# Fitting a nanobody to an ArsR-type helix-turn-helix protein

A helical methionine sits at the heart of this site, with side chains from all three CDRs of a 120-residue nanobody gathered around it. It belongs to the target, an HTH arsR-type domain-containing protein from Tepidibacillus. Every structure and outcome here is computed, and none comes from an experiment.

Target: MNEIEKQAEILKILGDKTRLTIFSLLKVRELCVCELTDLLDVSQPAISQHLRKLKLLNLVKERKVGQWVHYSIRKPNEDELLLKSIIDHLPDMTSMIMILDQGKSCNFSEAKK

Starting nanobody: QVQLQESGGGLVQPGGSLRLSCTASESISNFNVMGWYRQISGKERELVARIFLLFNKIDYSDSVKGRFTITRDNTKNTVYLQMNSLKRGDTAVYYCNAIKSNIRSSNEIWGQGTQVTVSS

Computed backbone of the complex, before any changes:
């Protein structure tokens, strides 16, 4: 894949408002799907679809802890300059993440309640 | 510096209504979240209602669902809390809150609070 095609794919996938917001939240810390649904007016299947698209471009990685799947940004390689620049210019979502710390967490296994 | 100005508090009888307003010193389209918290005397500050402005997601605490409605007017840089069917337990100081995320900074902004008293 030539450089134009690589950059076009990154920009196309991250050019979605919802996906860019998810990506910006994941820059702060590792999150699971239920935490993302607590912050966005997007269904859990839609969140999972967005995360799949990010994973297919190797922009995020998964980590399984028991029955939970956690997502985080994959650290760019030294030559991935566009991706590094995008990550560096994402808005600071720290205060948004603090909302999750005041509320429910997928670590509580509260699905039955 | 962003400022939030609250208004609309006061004394009301049980079953009555009030509308709180929170006007920002800049466009509210610049914010991620705006909403209302309250502090009942002797208790910690608690969420009442908030709007996630980018996605128009609205959260209400269970104690106010069906009675309170949060709305916004972008042209007036204002968020409203319509409080209906007020109960004595709603007596509190109500605070406006906003979150703004910029490149390299994230700010949480609070208003000064407005007293709501539900008493006969």
């Amino acid at each position: 894949m030539n450089e134009i095609e690589k950059q076009a794919e990154i920009l196309k996938i991250l050019g979605d408002k919802t996906r860019l917001t998810i990506f910006s939240l994941l820059k702060v810390r590792e999150l699971c799907v239920c935490e993302l649904t607590d912050l966005l007016d997007v269904s859990q299947p839609a969140i999972s679809q967005h995360l799949r698209k990010l994973k297919l471009l190797n922009l995020v990685k998964e980590r399984k802890v028991g029955q939970w799947v956690h997502y985080s940004i994959r650290k760019p390689n030294e030559d991935e300059l566009l991706l590094k620049s995008i990550i560096d210019h994402l808005p600071d979502m720290t205060s948004m993440i603090m909302i999750l710390d005041q509320g429910k967490s997928c670590n509580f296994s509260e699905a039955k309640k | 510096q962003v400022q939030l100005q609250e208004s609309g508090g006061g004394l009301v009888q049980p079953g009555g209504s009030l509308r709180l307003s929170c006007t920002a010193s800049e466009s509210i389209s610049n914010f991620n979240v705006m909403g209302w918290y309250r502090q009942i005397s002797g208790k910690e500050r608690e969420l009442v209602a908030r709007i996630f402005l980018l996605f128009n997601k609205i959260d209400y605490s269970d104690s106010v669902k069906g009675r309170f409605t949060i709305t916004r007017d972008n042209t007036k840089n204002t968020v409203y809390l319509q409080m209906n069917s007020l109960k004595r337990g709603d007596t509190a100081v109500y605070y406006c809150n906003a979150i703004k995320s910029n490149i390299r900074s994230s700010n949480e902004i609070w208003g000064q609070g407005t007293q709501v008293t539900v008493s006969s």

Numbering is sequential along each chain, not by an antibody scheme. The methionine is target M96, touched by binder N32, V33, F52 and I99. In CDR2, binder F55 lies against target K17, T18, T21 and L40, while CDR3 follows the target from H89 through the D92 loop to S95. Each mutant is built on the incumbent, the best design so far, and mutations always refer to the binder.

## I103P/S105E

The I103P/S105E change seems to hurt predicted binding badly. In CDR3, I103 rests on target H89 and S105 grazes target D92, but the mutant cannot be placed reliably. Glutamate may be repelled by that aspartate, though its effect cannot be separated from the proline's.

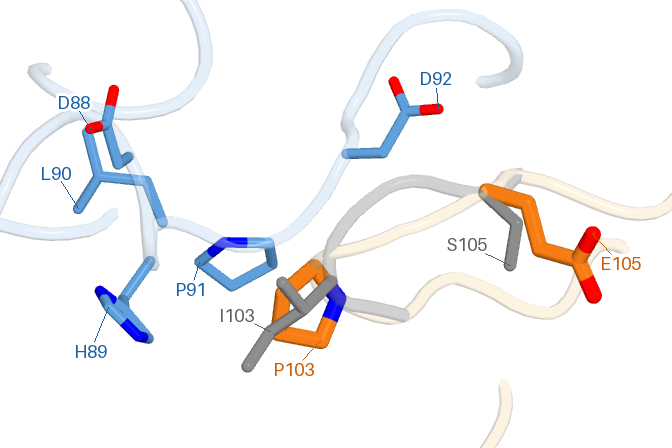
I103P/S105E near target H89 and D92, with old side chains gray, new ones orange and target residues blue. These views use one predicted model apiece and draw its polar contacts as dashes; the description keeps to bonds found in a majority of the models.

## L54Y/R104K/S105N

Swapped into the incumbent, L54Y/R104K/S105N impairs modelled binding. Tyrosine in CDR2 keeps the leucine's packing and backbone hydrogen bond with target K17, and both CDR3 positions still only skim target D92. The contacts do not explain the loss.

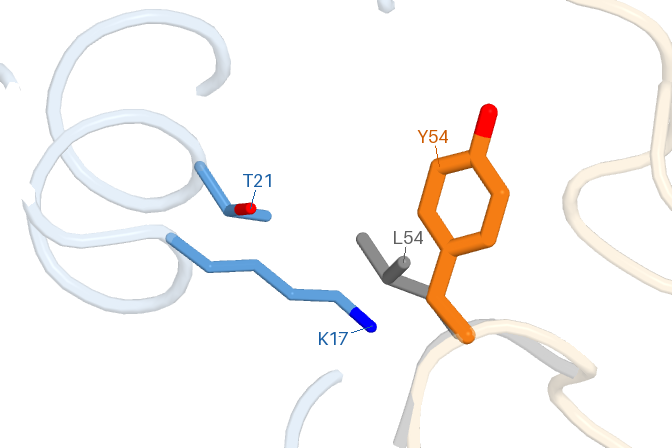
L54Y beside target K17 and T21.

## V33A/F55K

Carrying V33A/F55K, the binder forms a far weaker predicted interaction than the incumbent, with no dependable pose. Alanine shortens a CDR1 side chain that meets target M96, and lysine puts a charge where the ring meets target K17, T18, T21 and L40. Either could spoil the nonpolar packing.

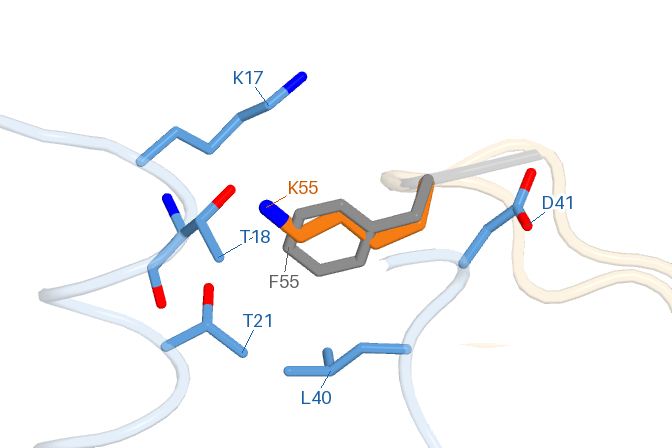
F55K laid onto the earlier design's pose, with target K17, T18, T21 and L40.

## F55Y/S105T

Introducing F55Y/S105T lowers the expected affinity. Tyrosine keeps target L40 but loses K17, T18 and T21, while binder T105 stays marginal. Binder R50 gains a hydrogen bond to target Q102, which does not rescue the mutant. The added hydroxyl may keep the ring from seating against the helix.

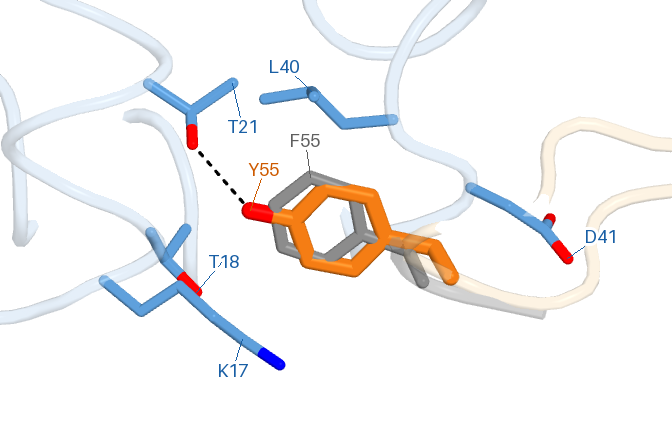
F55Y among target K17, T18, T21 and L40.

## N56G/N102T

With N56G/N102T in place, the binder is predicted to bind more readily, and this becomes the incumbent. Position 56 in CDR2 still only brushes target D41, and position 102 in CDR3 keeps its main-chain hydrogen bond with the backbone of target D92.

The gains lie elsewhere, as binder Y37 and R50 hydrogen-bond to target Q102. Glycine may let CDR2 turn more easily, or threonine may steady CDR3, but neither is tested alone.

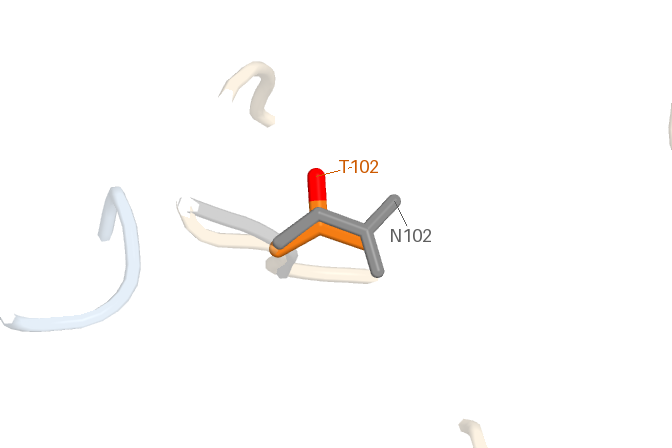
N102T, with no target residue close enough to be drawn.

## N32M/I103P

With N32M/I103P, the binder's modelled hold tightens, and both mutations are carried forward. In CDR1, asparagine touches target M96, whereas methionine also reaches M93, a plausible gain for a flexible, nonpolar chain among its own kind. Proline keeps the contact with target H89. Binder K57 hydrogen-bonds to the backbone of target D38, as it does in the starting design, while the bonds to target Q102 disappear.

Proline is evidently tolerated here, which casts suspicion on S105E in the first mutant, although the backgrounds differ.

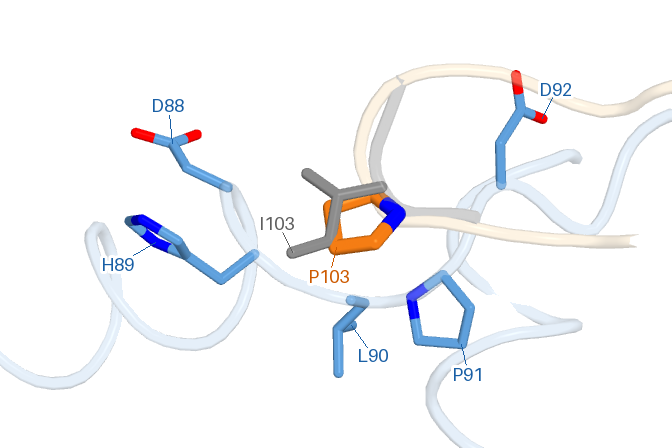
I103P beside target H89, P91 and D92.

## S101V/T102V/N107G

The S101V/T102V/N107G change appears to do great harm to computed binding. Binder S101 and T102 both hydrogen-bond to the backbone of target D92, and neither valine does, although V101 lies against target P91, D92 and M93. Binder G107 remains peripheral.

Contacts with target H89 and T94 also go, as does that of binder M32 with target M93, despite a new bond from binder R104 to the backbone of target D88. Nonpolar packing seems a poor substitute for the bonds that align CDR3.

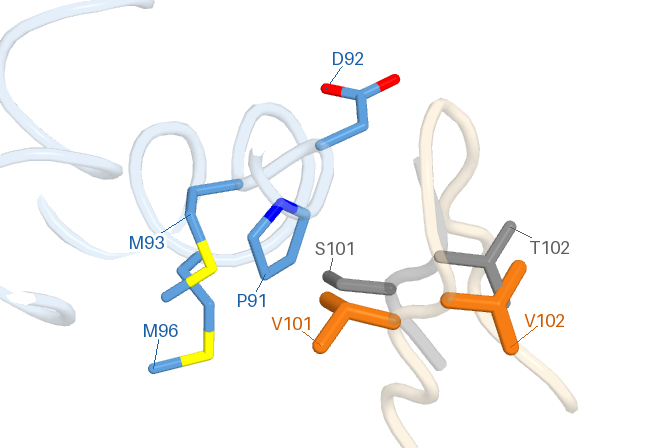
S101V/T102V with target P91, D92, M93 and M96.

## R50Q/F52Y

Placed in the incumbent, R50Q/F52Y impairs predicted binding. In CDR2, F52 spans target L39, M96 and I99, and tyrosine loses the last of these. Position 50 hardly reaches target I99 as either residue. A hydroxyl probably suits this greasy patch poorly, though losing the arginine may matter too.

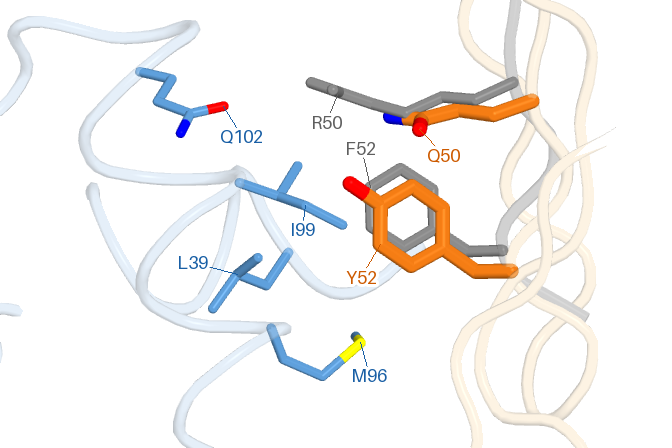
R50Q/F52Y with target L39, M96, I99 and Q102.

## K57H/P103N

Carrying K57H/P103N, the binder makes a weaker modelled interaction. Histidine in CDR2 retains target D41 but gives up the lysine's packing and hydrogen bond at target D38, perhaps for lack of reach. Asparagine still meets target H89. Binder L54 gains contacts, while S106 loses target T94 and trades a main-chain bond to S95 for one to D92.

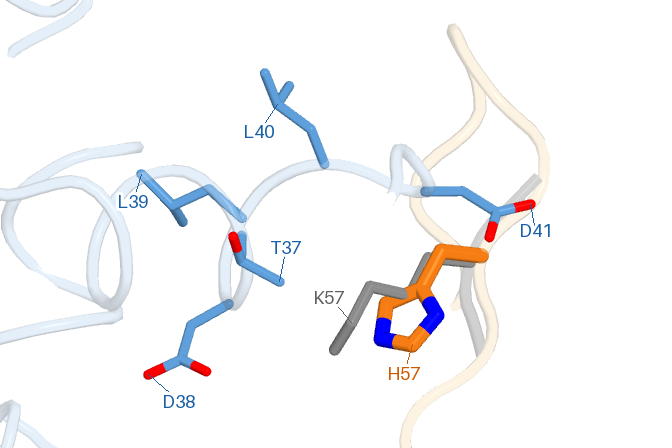
K57H beside target D38, L40 and D41.

## F52M/P103V/S105R

Introducing F52M/P103V/S105R reduces the computed affinity. Methionine keeps target I99 but loses L39 and M96, suggesting that it takes a broad ring to bridge the patch. Valine still touches target H89, and arginine remains at the fringe of target D92. Binder L54 again gains contacts, but S106 loses target T94 and its bond to the D92 backbone.

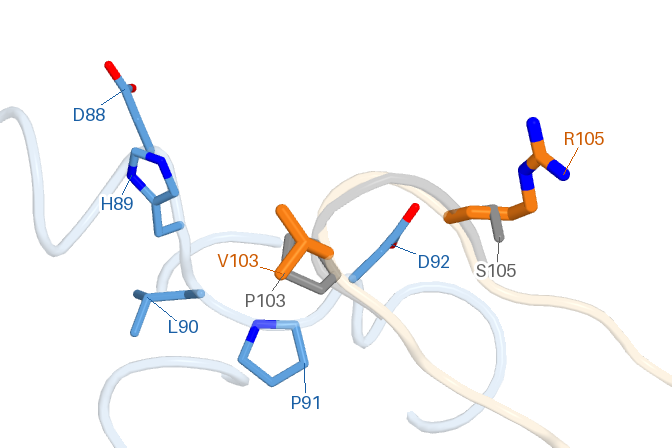
P103V/S105R near target H89 and D92.

## M32L/S106N

Bearing M32L/S106N, the binder is expected to bind less readily. Leucine still reaches target M93 and M96. In CDR3, asparagine keeps some of serine's hydrogen bonding to target D92 and S95, but loses the S95 bonds that involve either backbone, along with the T94 contact.

Binder V33, F52 and L54 also shed packing, despite small gains elsewhere. Asparagine may be too large for serine's close fit against the start of this helix.

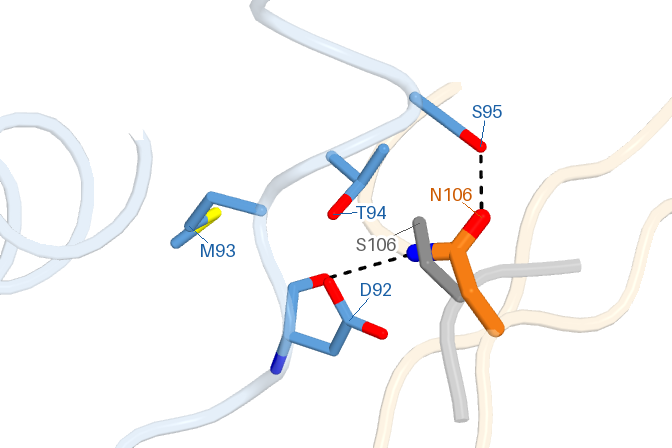
S106N with target D92, M93, T94 and S95.

## P103L/S106T

With P103L/S106T, the predicted hold loosens sharply, and no trustworthy pose emerges. In the incumbent, P103 rests on target H89 and S106 bonds to target D92 and S95. Threonine keeps the hydroxyl, but its methyl may crowd that network. The leucine could also contribute.

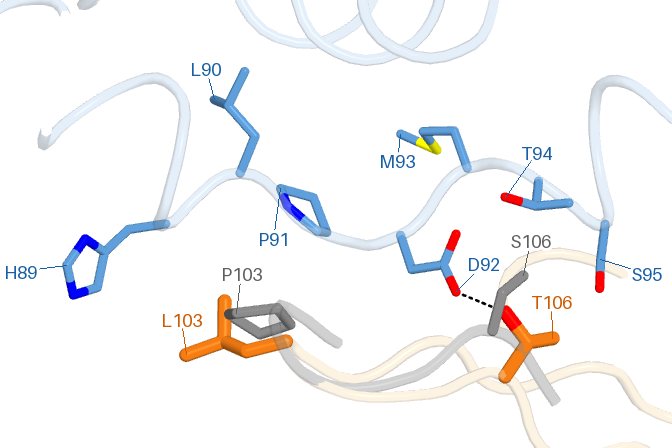
P103L/S106T with target H89, D92, T94 and S95.

## F55I/S105Y

The F55I/S105Y change seems to hurt modelled binding severely. Isoleucine holds target L40 but leaves K17, T18 and T21, while tyrosine only grazes target D92. Binder L54 picks up contacts on the vacated helix, yet F52, K57 and binder I99 each lose packing. Being hydrophobic is apparently not enough at position 55.

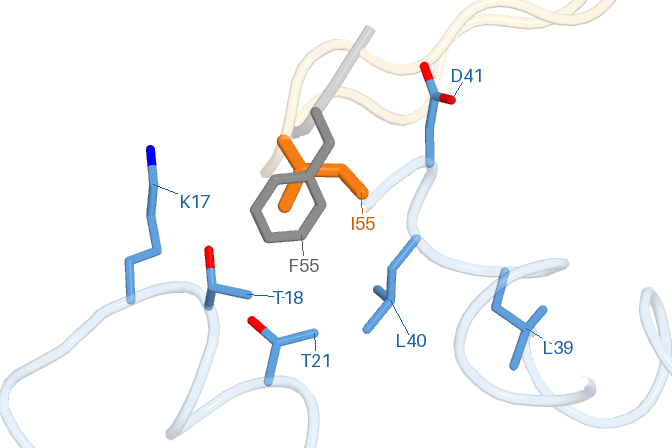
F55I among target K17, T18, T21 and L40.

## R50E/P103S

Swapped into the incumbent, R50E/P103S greatly impairs computed binding. Position 50 still skims target I99, and serine still meets target H89. Binder I99 loses target M96, while binder L54 gains contacts. These shifts hardly explain so large a drop, though a charge reversal facing a site with several aspartates might.

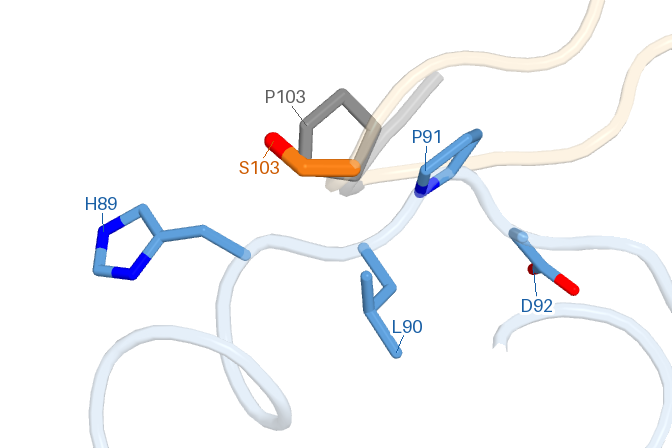
P103S beside target H89, P91 and D92.

## F55Y/K57R

Carrying F55Y/K57R, the binder has a weaker predicted interaction than the incumbent. Arginine reproduces the lysine's contacts with target D38 and D41. Tyrosine keeps target L40 and hydrogen-bonds to T18, but again gives up packing on K17, T18 and T21, and binder F52 loses target L39. The new bond seems not to repay the lost packing.

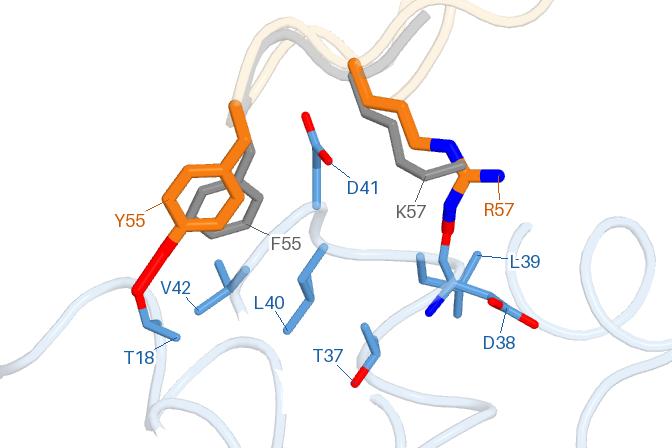
F55Y/K57R with target T18, D38, L40 and D41.

## F31L/S101N

Introducing F31L/S101N lowers the modelled affinity. Position 31 in CDR1 makes no lasting target contact as either residue. Asparagine keeps serine's bond to the backbone of target D92 and adds packing on D92 and M93, but binder I99 comes off target M96. The extra bulk may displace CDR3.

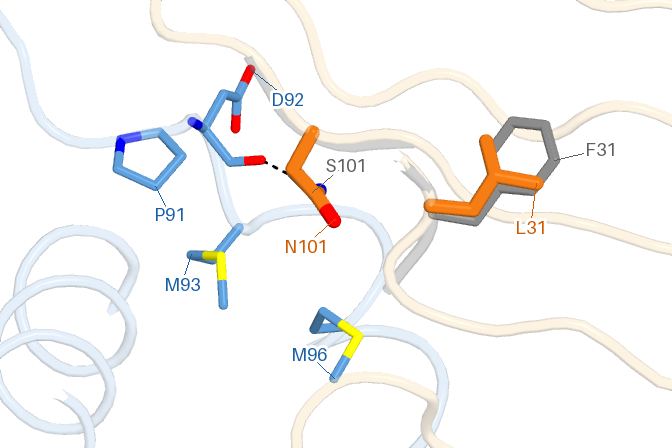
F31L/S101N with target P91, D92, M93 and M96.

## F55V/S101V

With F55V/S101V in place, the binder is predicted to bind far less readily. Binder V55 touches target L40 and D41 but misses K17, T18 and T21. Binder V101 again exchanges a hydrogen bond for packing on target P91, D92 and M93. Both echo earlier losses, and either could be responsible.

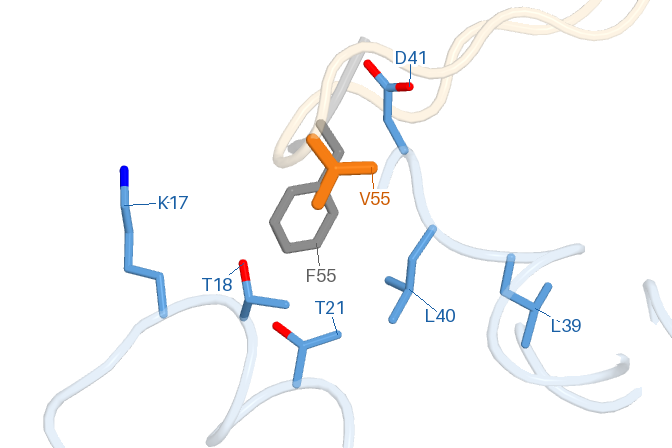
F55V with target K17, T18, T21, L40 and D41.

## F31L/N107T/E108V

With F31L/N107T/E108V, the computed hold tightens, making this the incumbent. Binder L31 has no steady partner, and CDR3 positions 107 and 108 only brush target S95, before and after. Binder S106 even loses the bond from its backbone to target S95.

The contacts do not account for the gain. Removing a negative charge near an acidic loop may help, as may stiffening CDR3 with β-branched residues.

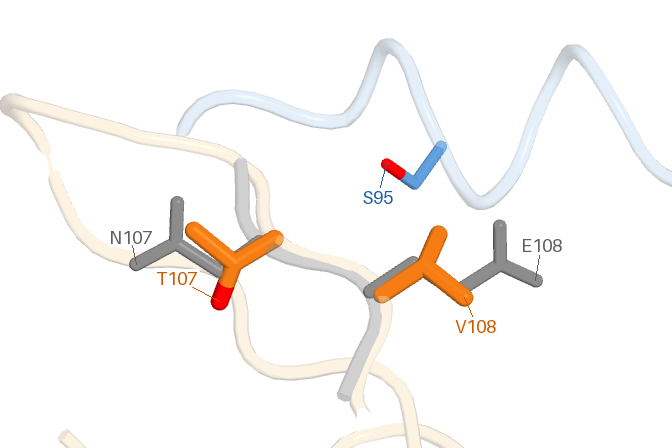
N107T/E108V beside target S95.

## V33A/G56Y/V108Y

The V33A/G56Y/V108Y change seems to hurt predicted binding. Alanine loses the valine's contact with target M96, and binder Y56, like the glycine, scarcely meets target D41. Binder Y108 now lies on target S95 and M98 and bonds to the S95 backbone, and binder R50, K57 and S106 also gain contacts. Losing the valine's packing or the glycine's flexibility may outweigh these additions.

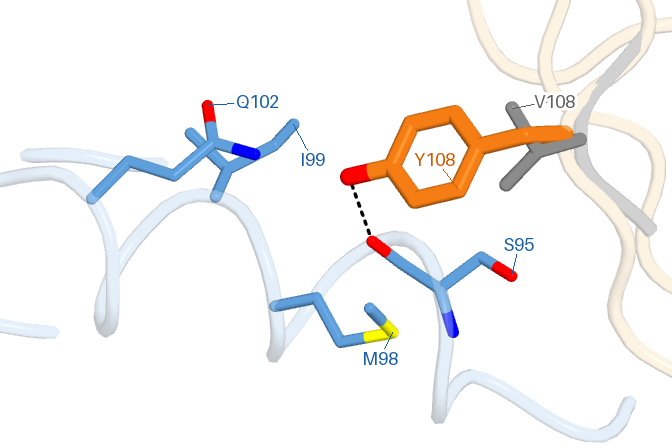
V108Y with target S95, M98, I99 and Q102.

## What the target wants

The best design carries F31L/N32M/N56G/N102T/I103P/N107T/E108V and is predicted to bind far better than the starting nanobody.

Final nanobody: QVQLQESGGGLVQPGGSLRLSCTASESISNLMVMGWYRQISGKERELVARIFLLFGKIDYSDSVKGRFTITRDNTKNTVYLQMNSLKRGDTAVYYCNAIKSTPRSSTVIWGQGTQVTVSS

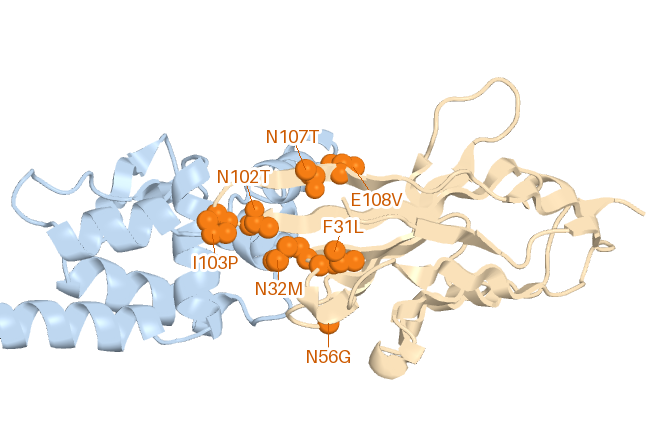
The whole final complex, with the target pale blue, the binder pale orange and side chains that differ from the start as orange spheres.

The predictions favor nonpolar cover for target M96, supplied by binder M32, V33, F52 and I99, with M32 extending to target M93. In CDR2 they favor phenylalanine at both 52 and 55, the latter bridging target L40 and the helix bearing K17, T18 and T21. Alongside, binder L54 rests on target K17, and a long hydrogen-bond donor such as K57 reaches the backbone of target D38.

Along target D92 to S95, the preference is for small polar side chains and main-chain pairing: serine at binder 101 and 106, the backbone of T102, and P103 nearby against target H89. Binder L31, G56, T107 and V108 accompany gains while making little or no contact.

Because every mutant combines mutations, these assignments remain inferences. On that footing, the predictions argue against tyrosine or non-aromatic residues at binder 52 and 55, alanine at 33, anything bulkier than serine at 101 and 106, and new acidic residues at 50 or 105.